# Design review: a minibinder against Ribonuclease 3

Target, Ribonuclease 3: MNARAIIETAPLQAQLGYTFKKLELLNQALTHRSHSKKNNERLEFLGDSILNCVVAEMLYERYSDLDEGDLSRVRANLVKQQALYEIAQTLSLSDYLRLGEGELKSGGFRRPSILADTLEAVTGAIFLDGGFDAAKACLRKLYSIILANVDPKTLGKDDKTLLQECLQSYQLPLPTYNVTGTSGAAHNQQFEVECLIPNLKVAVKGEGASRRAAEQAAAKLALVSALKALPQALGKPKKTRSAKKKAAKKVATEEQLNLKLKG

Starting binder: QSPRARRLLREFRALRAQFDYLEDFIEDLELEAAQDAAEPDTPENRGAKARRARRRRRNMAETLRDRDDVADDMLDVLRRAQ

Co-folded model of the target and the binder:
Amino acid sequence: MNARAIIETAPLQAQLGYTFKKLELLNQALTHRSHSKKNNERLEFLGDSILNCVVAEMLYERYSDLDEGDLSRVRANLVKQQALYEIAQTLSLSDYLRLGEGELKSGGFRRPSILADTLEAVTGAIFLDGGFDAAKACLRKLYSIILANVDPKTLGKDDKTLLQECLQSYQLPLPTYNVTGTSGAAHNQQFEVECLIPNLKVAVKGEGASRRAAEQAAAKLALVSALKALPQALGKPKKTRSAKKKAAKKVATEEQLNLKLKG
Amino acid sequence: QSPRARRLLREFRALRAQFDYLEDFIEDLELEAAQDAAEPDTPENRGAKARRARRRRRNMAETLRDRDDVADDMLDVLRRAQ
Repeated sequence: MNARAIIETAPLQAQLGYTFKKLELLNQALTHRSHSKKNNERLEFLGDSILNCVVAEMLYERYSDLDEGDLSRVRANLVKQQALYEIAQTLSLSDYLRLGEGELKSGGFRRPSILADTLEAVTGAIFLDGGFDAAKACLRKLYSIILANVDPKTLGKDDKTLLQECLQSYQLPLPTYNVTGTSGAAHNQQFEVECLIPNLKVAVKGEGASRRAAEQAAAKLALVSALKALPQALGKPKKTRSAKKKAAKKVATEEQLNLKLKG
Repeated sequence: QSPRARRLLREFRALRAQFDYLEDFIEDLELEAAQDAAEPDTPENRGAKARRARRRRRNMAETLRDRDDVADDMLDVLRRAQ
């Protein structure tokens, strides 16, 4: 409605846990390039660096048993556009955006790229206004719930492939993954998956923010159990690894599923 | 509906919701690309446009990977329904 008017930001500052000394920095961080020449692009550039640094530090302190590759993988998942967009939504950043008329008419306040960039710009503004410790305190607050729910051992890891290769080398059937629970909205779902390897009497569960993440968590636990069980299968020769070709991206439909369930 | 059929439908709908959510990110990135292409090149904006293009390519690759994984999971639900 009043995208060009100055919007009261006291509620946002309360949610950030930071009160600006120079409100013009916050107002600039909330200003998209469609609105004004003095806009948030340079603040976003700065904030990108601060965000990556702080998230790396939080992961380093929190997960002393992860190597650099694992730390890099987890950080990438926590700072990608989708993650930043979801944090921006918890702050209701769309209510504070200043957009040019054309961008506003096309629904710019809902655009993930604009909201994610704005969060980075706000981070940069906090850094300029209050210094590194202020930006760090804000980001630790914003990431607290996300970090409580992340399992760094499973996020983005390819444990399913490792388990599959292990079982195939012993000529055992592939594991079965069953979703045993789902909760939350599309942008904040939690999946529970059970991994079954009946021939080895393995049944374990994993959780994650996507079905694939939950399957990776379950596969990791299943691999540990399978390796303990597989000494009984010693002497089986290693066999050829299976090649799985990804075809063109096909999307299953609910109609197709309903047809199969009728049979 | 059997309890098994209900579980498969619930899983499929959850996966479809995630697929649609990721499609929104893809559409946003395509819109950004179109807007940058329409913006006249100037010495002043050349660096900014280049940076946005690099970030957009990275974001698109990550989002497509995630979307394709969800699509594969949806196809797997069909396979398991037999």

Nothing here is measured; every structure and every outcome is a computed prediction.

## Design 1: Asp69→Met

It would seem that Asp69→Met leaves predicted affinity for the target higher. In the starting binder, Asp69 on helix 2 packs against target Arg212 and forms a salt bridge and a backbone hydrogen bond with it. Methionine gives up the salt bridge but keeps the packing and the hydrogen bond, which suggests that a long, uncharged side chain serves better here than an acid. This variant becomes the parent sequence, the reference for further mutations.

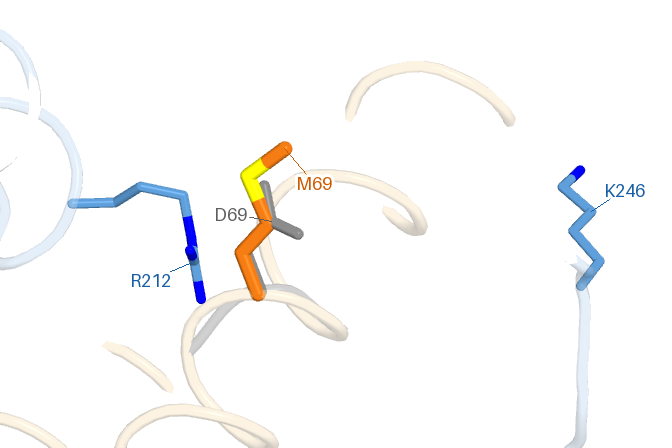
Asp69→Met beside target Arg212 and Lys246, with the old side chain in gray, the new one in orange and target residues in blue. Dashes in these pictures mark polar contacts in a single prediction; the text goes by what most predictions agree on, which may be fewer bonds.

## Design 2: Arg55→Asn + Gln82→Tyr

The predicted verdict on Arg55→Asn + Gln82→Tyr is a severely impaired binder. Arg55, on helix 2, forms salt bridges with an acidic cluster of target Glu44, Asp48, Asp117 and Glu120, while the binder's C-terminal Gln82 rests against target Lys260. The variant cannot be placed reliably on the target, so its contacts are unknown. A short, neutral asparagine plausibly fails to satisfy the cluster, although the tyrosine may share the blame. Neither mutation is kept.

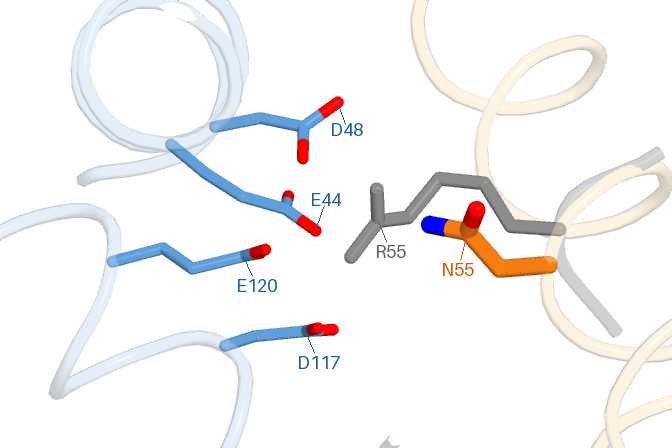
Arg55→Asn with target Glu44, Asp48, Asp117 and Glu120, the variant laid onto the parent's pose.

## Design 3: Phe25→Arg

Should Phe25→Arg be adopted, the target is expected to be held far more weakly. Phe25 projects from helix 1 onto target Gln82, Tyr85 and Pro112, where the tyrosine and proline rings offer a natural seat for an aromatic side chain. With arginine, no dependable binding geometry emerges. The likely cost is that of putting a flexible, charged group on a patch suited to nonpolar packing. Phe25 stays.

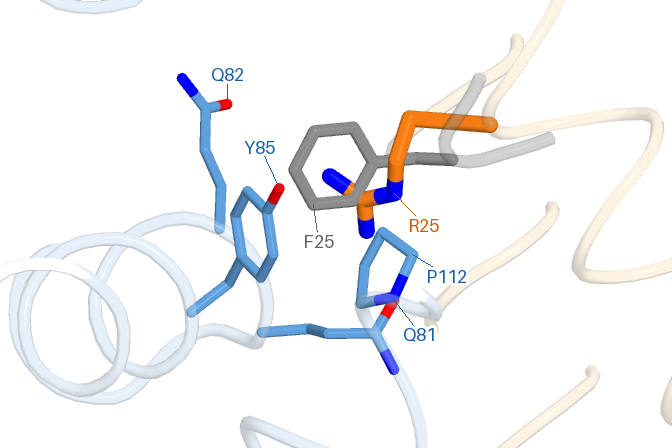
Phe25→Arg superimposed on the parent's pose, with target Gln81, Gln82, Tyr85 and Pro112.

## Design 4: Asp68→Ile

In predicted binding, the Asp68→Ile variant is greatly impaired. Asp68, on helix 2, lies against target Lys249 without a salt bridge, and the isoleucine variant has no trustworthy placement. That modest contact does not explain so large a loss. The parent sequence retains Asp68.

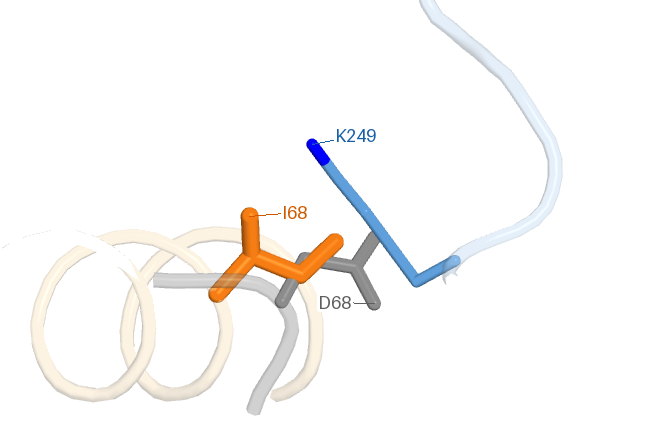
Asp68→Ile near target Lys249, the variant overlaid on the parent's pose.

## Design 5: Arg52→Leu

For the Arg52→Leu variant, modelled binding to the target deteriorates sharply. Arg52, on helix 2, forms a salt bridge with target Glu41 and packs against target Arg33 despite their like charges. How the leucine variant would sit is uncertain. Leucine removes the repulsion but cannot pair with Glu41, so the polar interaction appears to be worth more than the relief. The mutation is dropped.

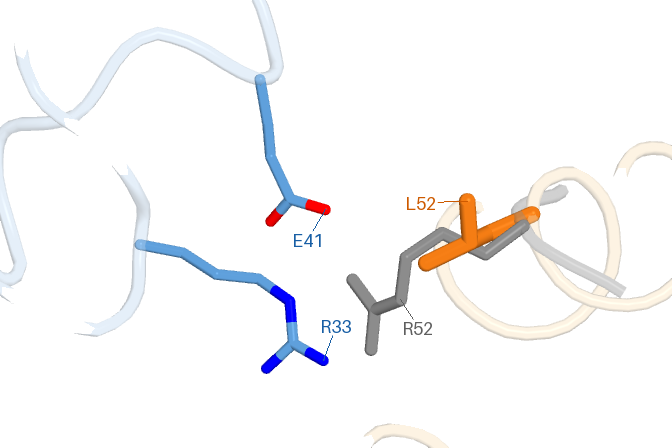
Arg52→Leu placed on the parent's pose, with target Arg33 and Glu41.

## Design 6: Arg55→Lys

Arg55→Lys appears to raise computed affinity for the target. Lysine keeps the salt bridges from helix 2 to target Glu44, Asp117 and Glu120 and loses the one to Asp48. The acidic cluster therefore seems to want a positive charge on a long side chain, without requiring arginine's broad guanidinium group. The contacts alone do not show why lysine does better. Lys55 joins Met69 in the parent sequence.

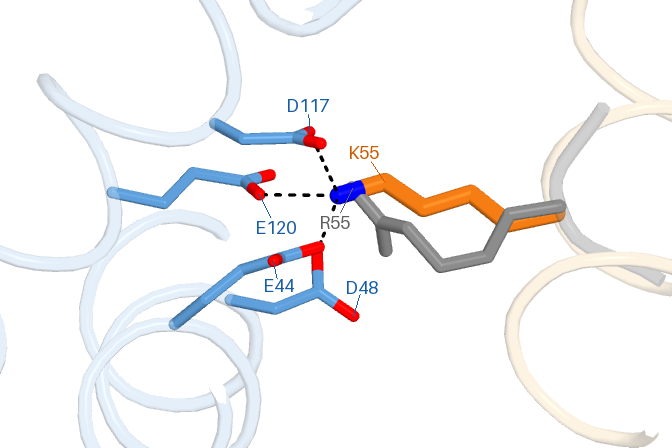
Arg55→Lys among target Glu44, Asp48, Asp117 and Glu120.

## Design 7: Asp24→Met + Leu75→Glu

On Asp24→Met + Leu75→Glu, the computed verdict is an improved binder. Asp24, on helix 1, has no lasting contact with the target, whereas methionine lies against target Tyr85 and Pro112, the patch that binder Phe25 also uses. On helix 2, Leu75 touches target Ala252, and the glutamate replacing it finds no regular partner. Elsewhere, binder Met69 gains packing with target Asp158, and binder Asp28 loses its packing with target Ser113.

Wider nonpolar coverage of the Tyr85 patch is an attractive explanation, but neither mutation is tested alone. Both enter the parent sequence.

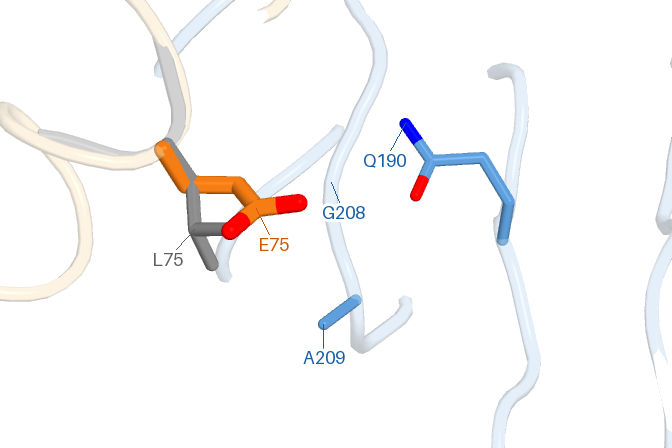
Leu75→Glu with target Gln190, Gly208 and Ala209, the previous binder laid onto the new pose.

## Design 8: Glu62→Asp

With Glu62→Asp in place, the target is predicted to be held about equally tightly. Either acid at this helix 2 position only grazes target Lys80, so shortening the side chain presumably has little to disturb. Binder Asp73 gains packing with target Arg212, and binder Tyr21 loses its packing with target Glu86. The parent sequence keeps Glu62.

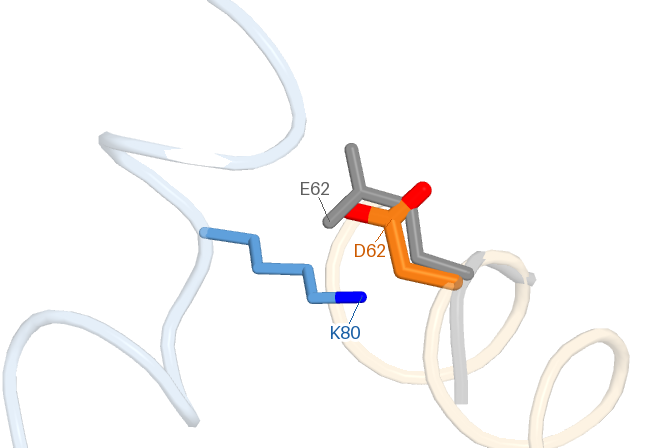
Glu62→Asp near target Lys80, with the parent overlaid on the new pose.

## Design 9: Met69→Glu + Glu75→Ile

Binding-wise, the Met69→Glu + Glu75→Ile variant is predicted to be impaired. Both sites are on helix 2. Position 69 trades packing against target Asp158 for packing and a salt bridge with target Arg212, while position 75 has no persistent contact before or after. As in design 1, an acid paired with Arg212 fares worse than methionine, although here a nonpolar isoleucine with no target surface to cover could also contribute. Neither mutation is carried forward.

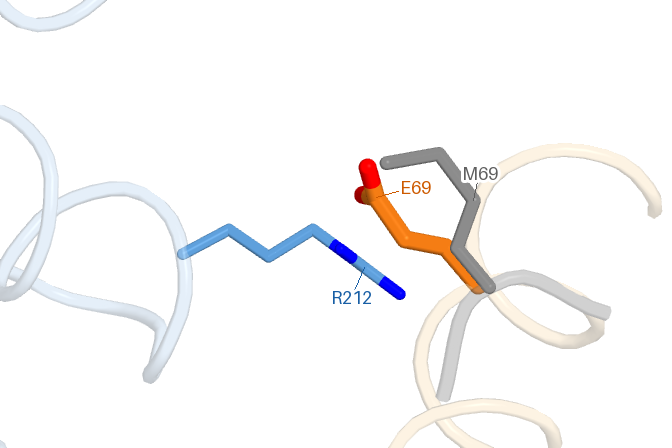
Met69→Glu beside target Arg212, with the parent superimposed on the new pose.

## Design 10: Asp66→Gln

For the Asp66→Gln variant, predicted binding persists essentially unchanged. Asp66, on helix 2, forms a salt bridge with target Lys80, whereas glutamine merely brushes target Lys80 and Gln82. Binder Glu75 gains a hydrogen bond to the backbone of target Ala252, and binder Tyr21 loses packing with target Glu86. The salt bridge seems dispensable, or its loss is offset elsewhere. Asp66 remains.

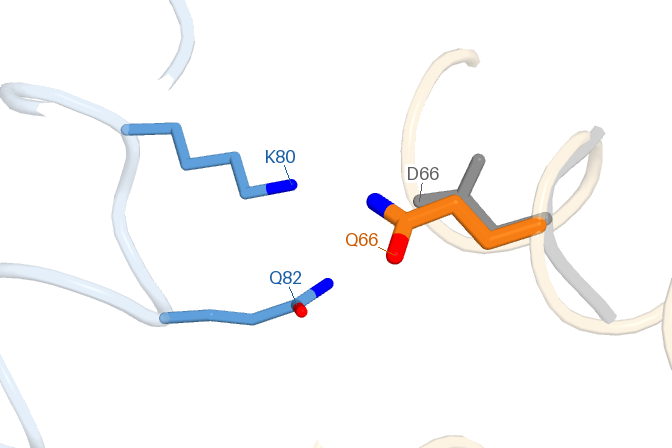
Asp66→Gln with target Lys80 and Gln82, the parent laid onto the new pose.

## Design 11: Tyr21→Arg + Leu29→Phe

It would seem that Tyr21→Arg + Leu29→Phe leaves modelled affinity far lower. Tyr21, on helix 1, packs against target Gln82, Tyr85 and Glu86 and hydrogen-bonds to Glu86; arginine makes no stable contact, even with that acid available. Further along the helix, Phe29 settles against target Gln81, which leucine hardly reaches. Binder Asn59 loses its own packing with Gln81, and binder Asp66 gains a hydrogen bond to target Gln82.

Losing the tyrosine's combination of ring and hydroxyl is the likelier cause, though the bulk of Phe29 may add to it. The parent sequence stands.

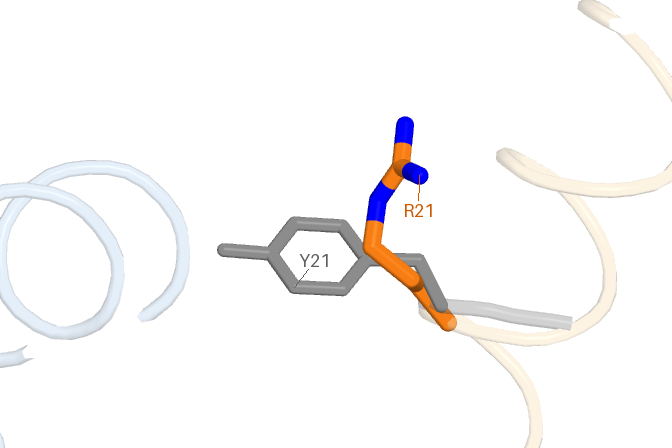
Tyr21→Arg with the parent overlaid on the new pose and no target residue near enough to draw.

## Design 12: Phe25→Ala + Arg51→Pro

The prediction for Phe25→Ala + Arg51→Pro is an impaired binder. On helix 1, the packing of Phe25 against target Gln82, Tyr85 and Pro112 shrinks to glancing contact with Gln81 and Pro112. On helix 2, proline removes the salt bridge from Arg51 to target Glu44 and may also distort the helix.

Other contacts shift: binder Tyr21 loses its hydrogen bond and packing with target Glu86 and meets Pro112, binder Gln18 hydrogen-bonds to target Gln82, and binder Asp28 packs against target Arg111. Either mutation could account for the decline, and neither is kept.

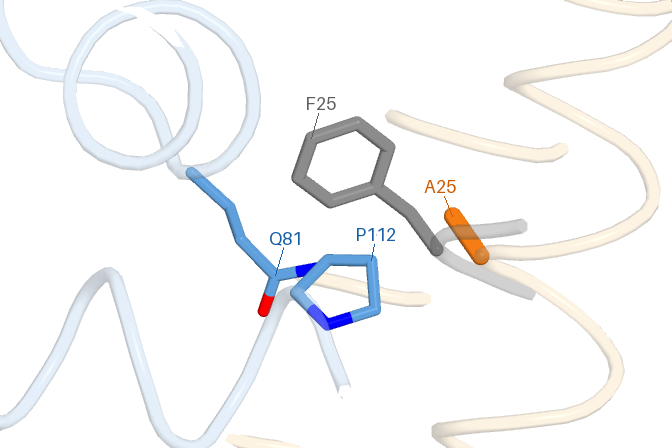
Phe25→Ala with target Gln81 and Pro112, the parent superimposed on the new pose.

## Design 13: Leu31→Val + Asn59→Asp

Should Leu31→Val + Asn59→Asp be adopted, the target is expected to be held more weakly. Valine on helix 1 preserves leucine's contact with target Arg111. Aspartate on helix 2 preserves asparagine's packing with target Gln81 and adds a hydrogen bond to it, but binder Glu39, in the loop, loses its salt bridge with target Arg33. The contacts at the mutated sites do not explain the result; the lost bridge or the added negative charge may matter. Both mutations are dropped.

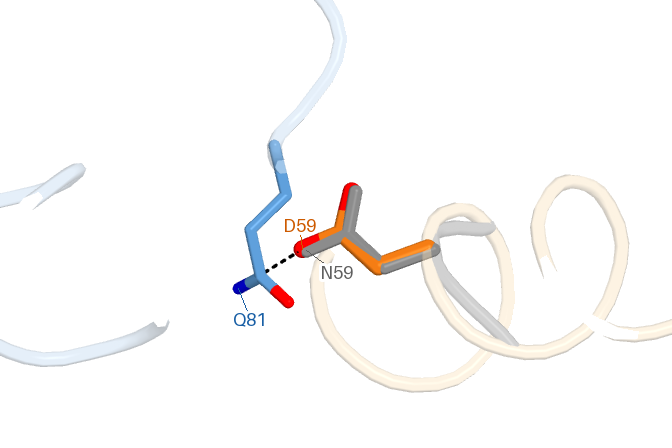
Asn59→Asp beside target Gln81, with the parent laid onto the new pose.

## Design 14: Glu62→His

In computed binding, the Glu62→His variant is about unchanged. Glutamate's marginal contact with target Lys80 disappears, and histidine establishes nothing in its place. Together with design 8, this suggests that this helix 2 position contributes little to the interface. Glu62 is retained.

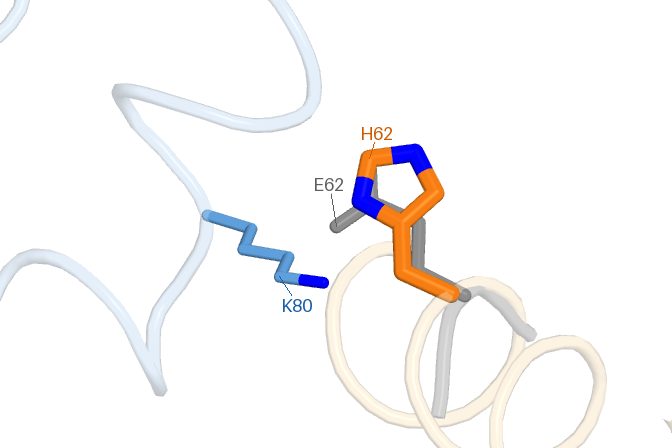
Glu62→His and target Lys80, with the parent overlaid on the new pose.

## Design 15: Glu75→Arg

For the Glu75→Arg variant, binding is predicted to stay roughly where it is. Glu75, on helix 2, has no settled target partner. Arginine hydrogen-bonds to the backbone of target Lys250 but brings its positive charge close to target Lys249. These effects may cancel, or the position may simply be indifferent to the sign of its charge. The parent sequence keeps Glu75.

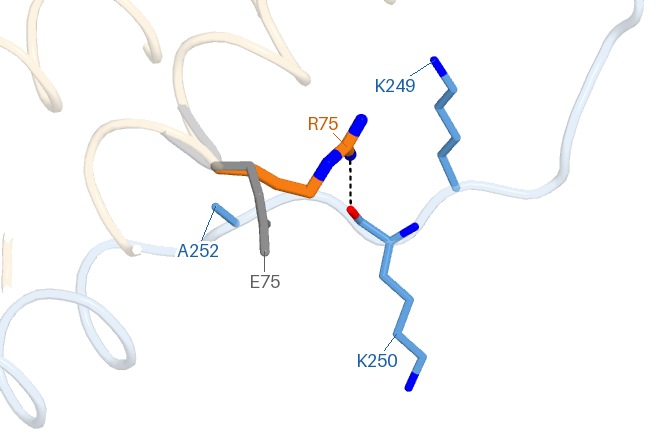
Glu75→Arg with target Lys249, Lys250 and Ala252, the parent superimposed on the new pose.

## Design 16: Arg52→His + Asp66→Trp

Arg52→His + Asp66→Trp appears to lower predicted affinity. On helix 2, histidine reduces the salt bridge with target Glu41 to a hydrogen bond and no longer packs against target Arg33. Tryptophan exchanges the salt bridge with target Lys80 for contact with target Gly156. Binder Glu62 takes over the pairing with Lys80, and binder Asp28 regains packing with target Ser113.

Since position 66 tolerates glutamine and position 52 does not tolerate leucine, losing Arg52 is the more probable cause, though tryptophan's bulk is not tested alone. Neither mutation is kept.

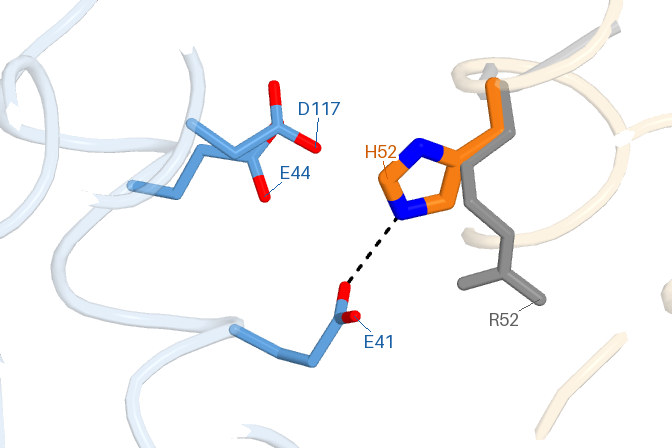
Arg52→His with target Glu41, Glu44 and Asp117, the parent laid onto the new pose.

## The preferred sequence

Design 7 ranks highest overall, carrying Asp24→Met + Arg55→Lys + Asp69→Met + Leu75→Glu relative to the start. It is predicted to bind far better than the starting binder, and its interface is modelled with confidence.

Final binder: QSPRARRLLREFRALRAQFDYLEMFIEDLELEAAQDAAEPDTPENRGAKARRARKRRRNMAETLRDRDMVADDMEDVLRRAQ

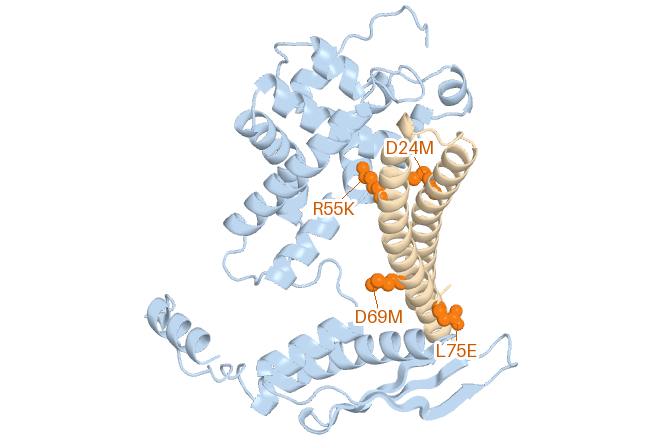
The whole final complex, with the target in pale blue, the binder in pale orange and side chains that differ from the start as orange spheres.

## What this target wants from a binder

On helix 1, the predictions favor aromatic and nonpolar side chains over the patch around target Tyr85 and Pro112: binder Tyr21, which also hydrogen-bonds to target Glu86, Phe25 and probably Met24. Polar contacts continue the interface, from binder Asp28 to target Arg111 and Ser113, binder Gln35 to target Glu103 and Arg111, and binder Asp36 and Glu39 to target Arg33, although these positions are not varied.

On helix 2, they favor long, positive side chains facing the target's acids. Binder Lys55 serves target Glu44, Asp117 and Glu120, binder Arg52 pairs with Glu41, and binder Arg51 with Glu44. Methionine is preferred to an acid at binder position 69, even at the cost of a salt bridge. Binder positions 62, 66 and 75 allow some latitude.

The predictions argue against arginine in place of binder Phe25, leucine in place of Arg52 and, for unclear reasons, isoleucine in place of Asp68. On the weaker evidence of paired mutations, they also disfavor removing the ring at binder position 21, removing the charge at 55, and introducing proline at 51 or an acid at 59.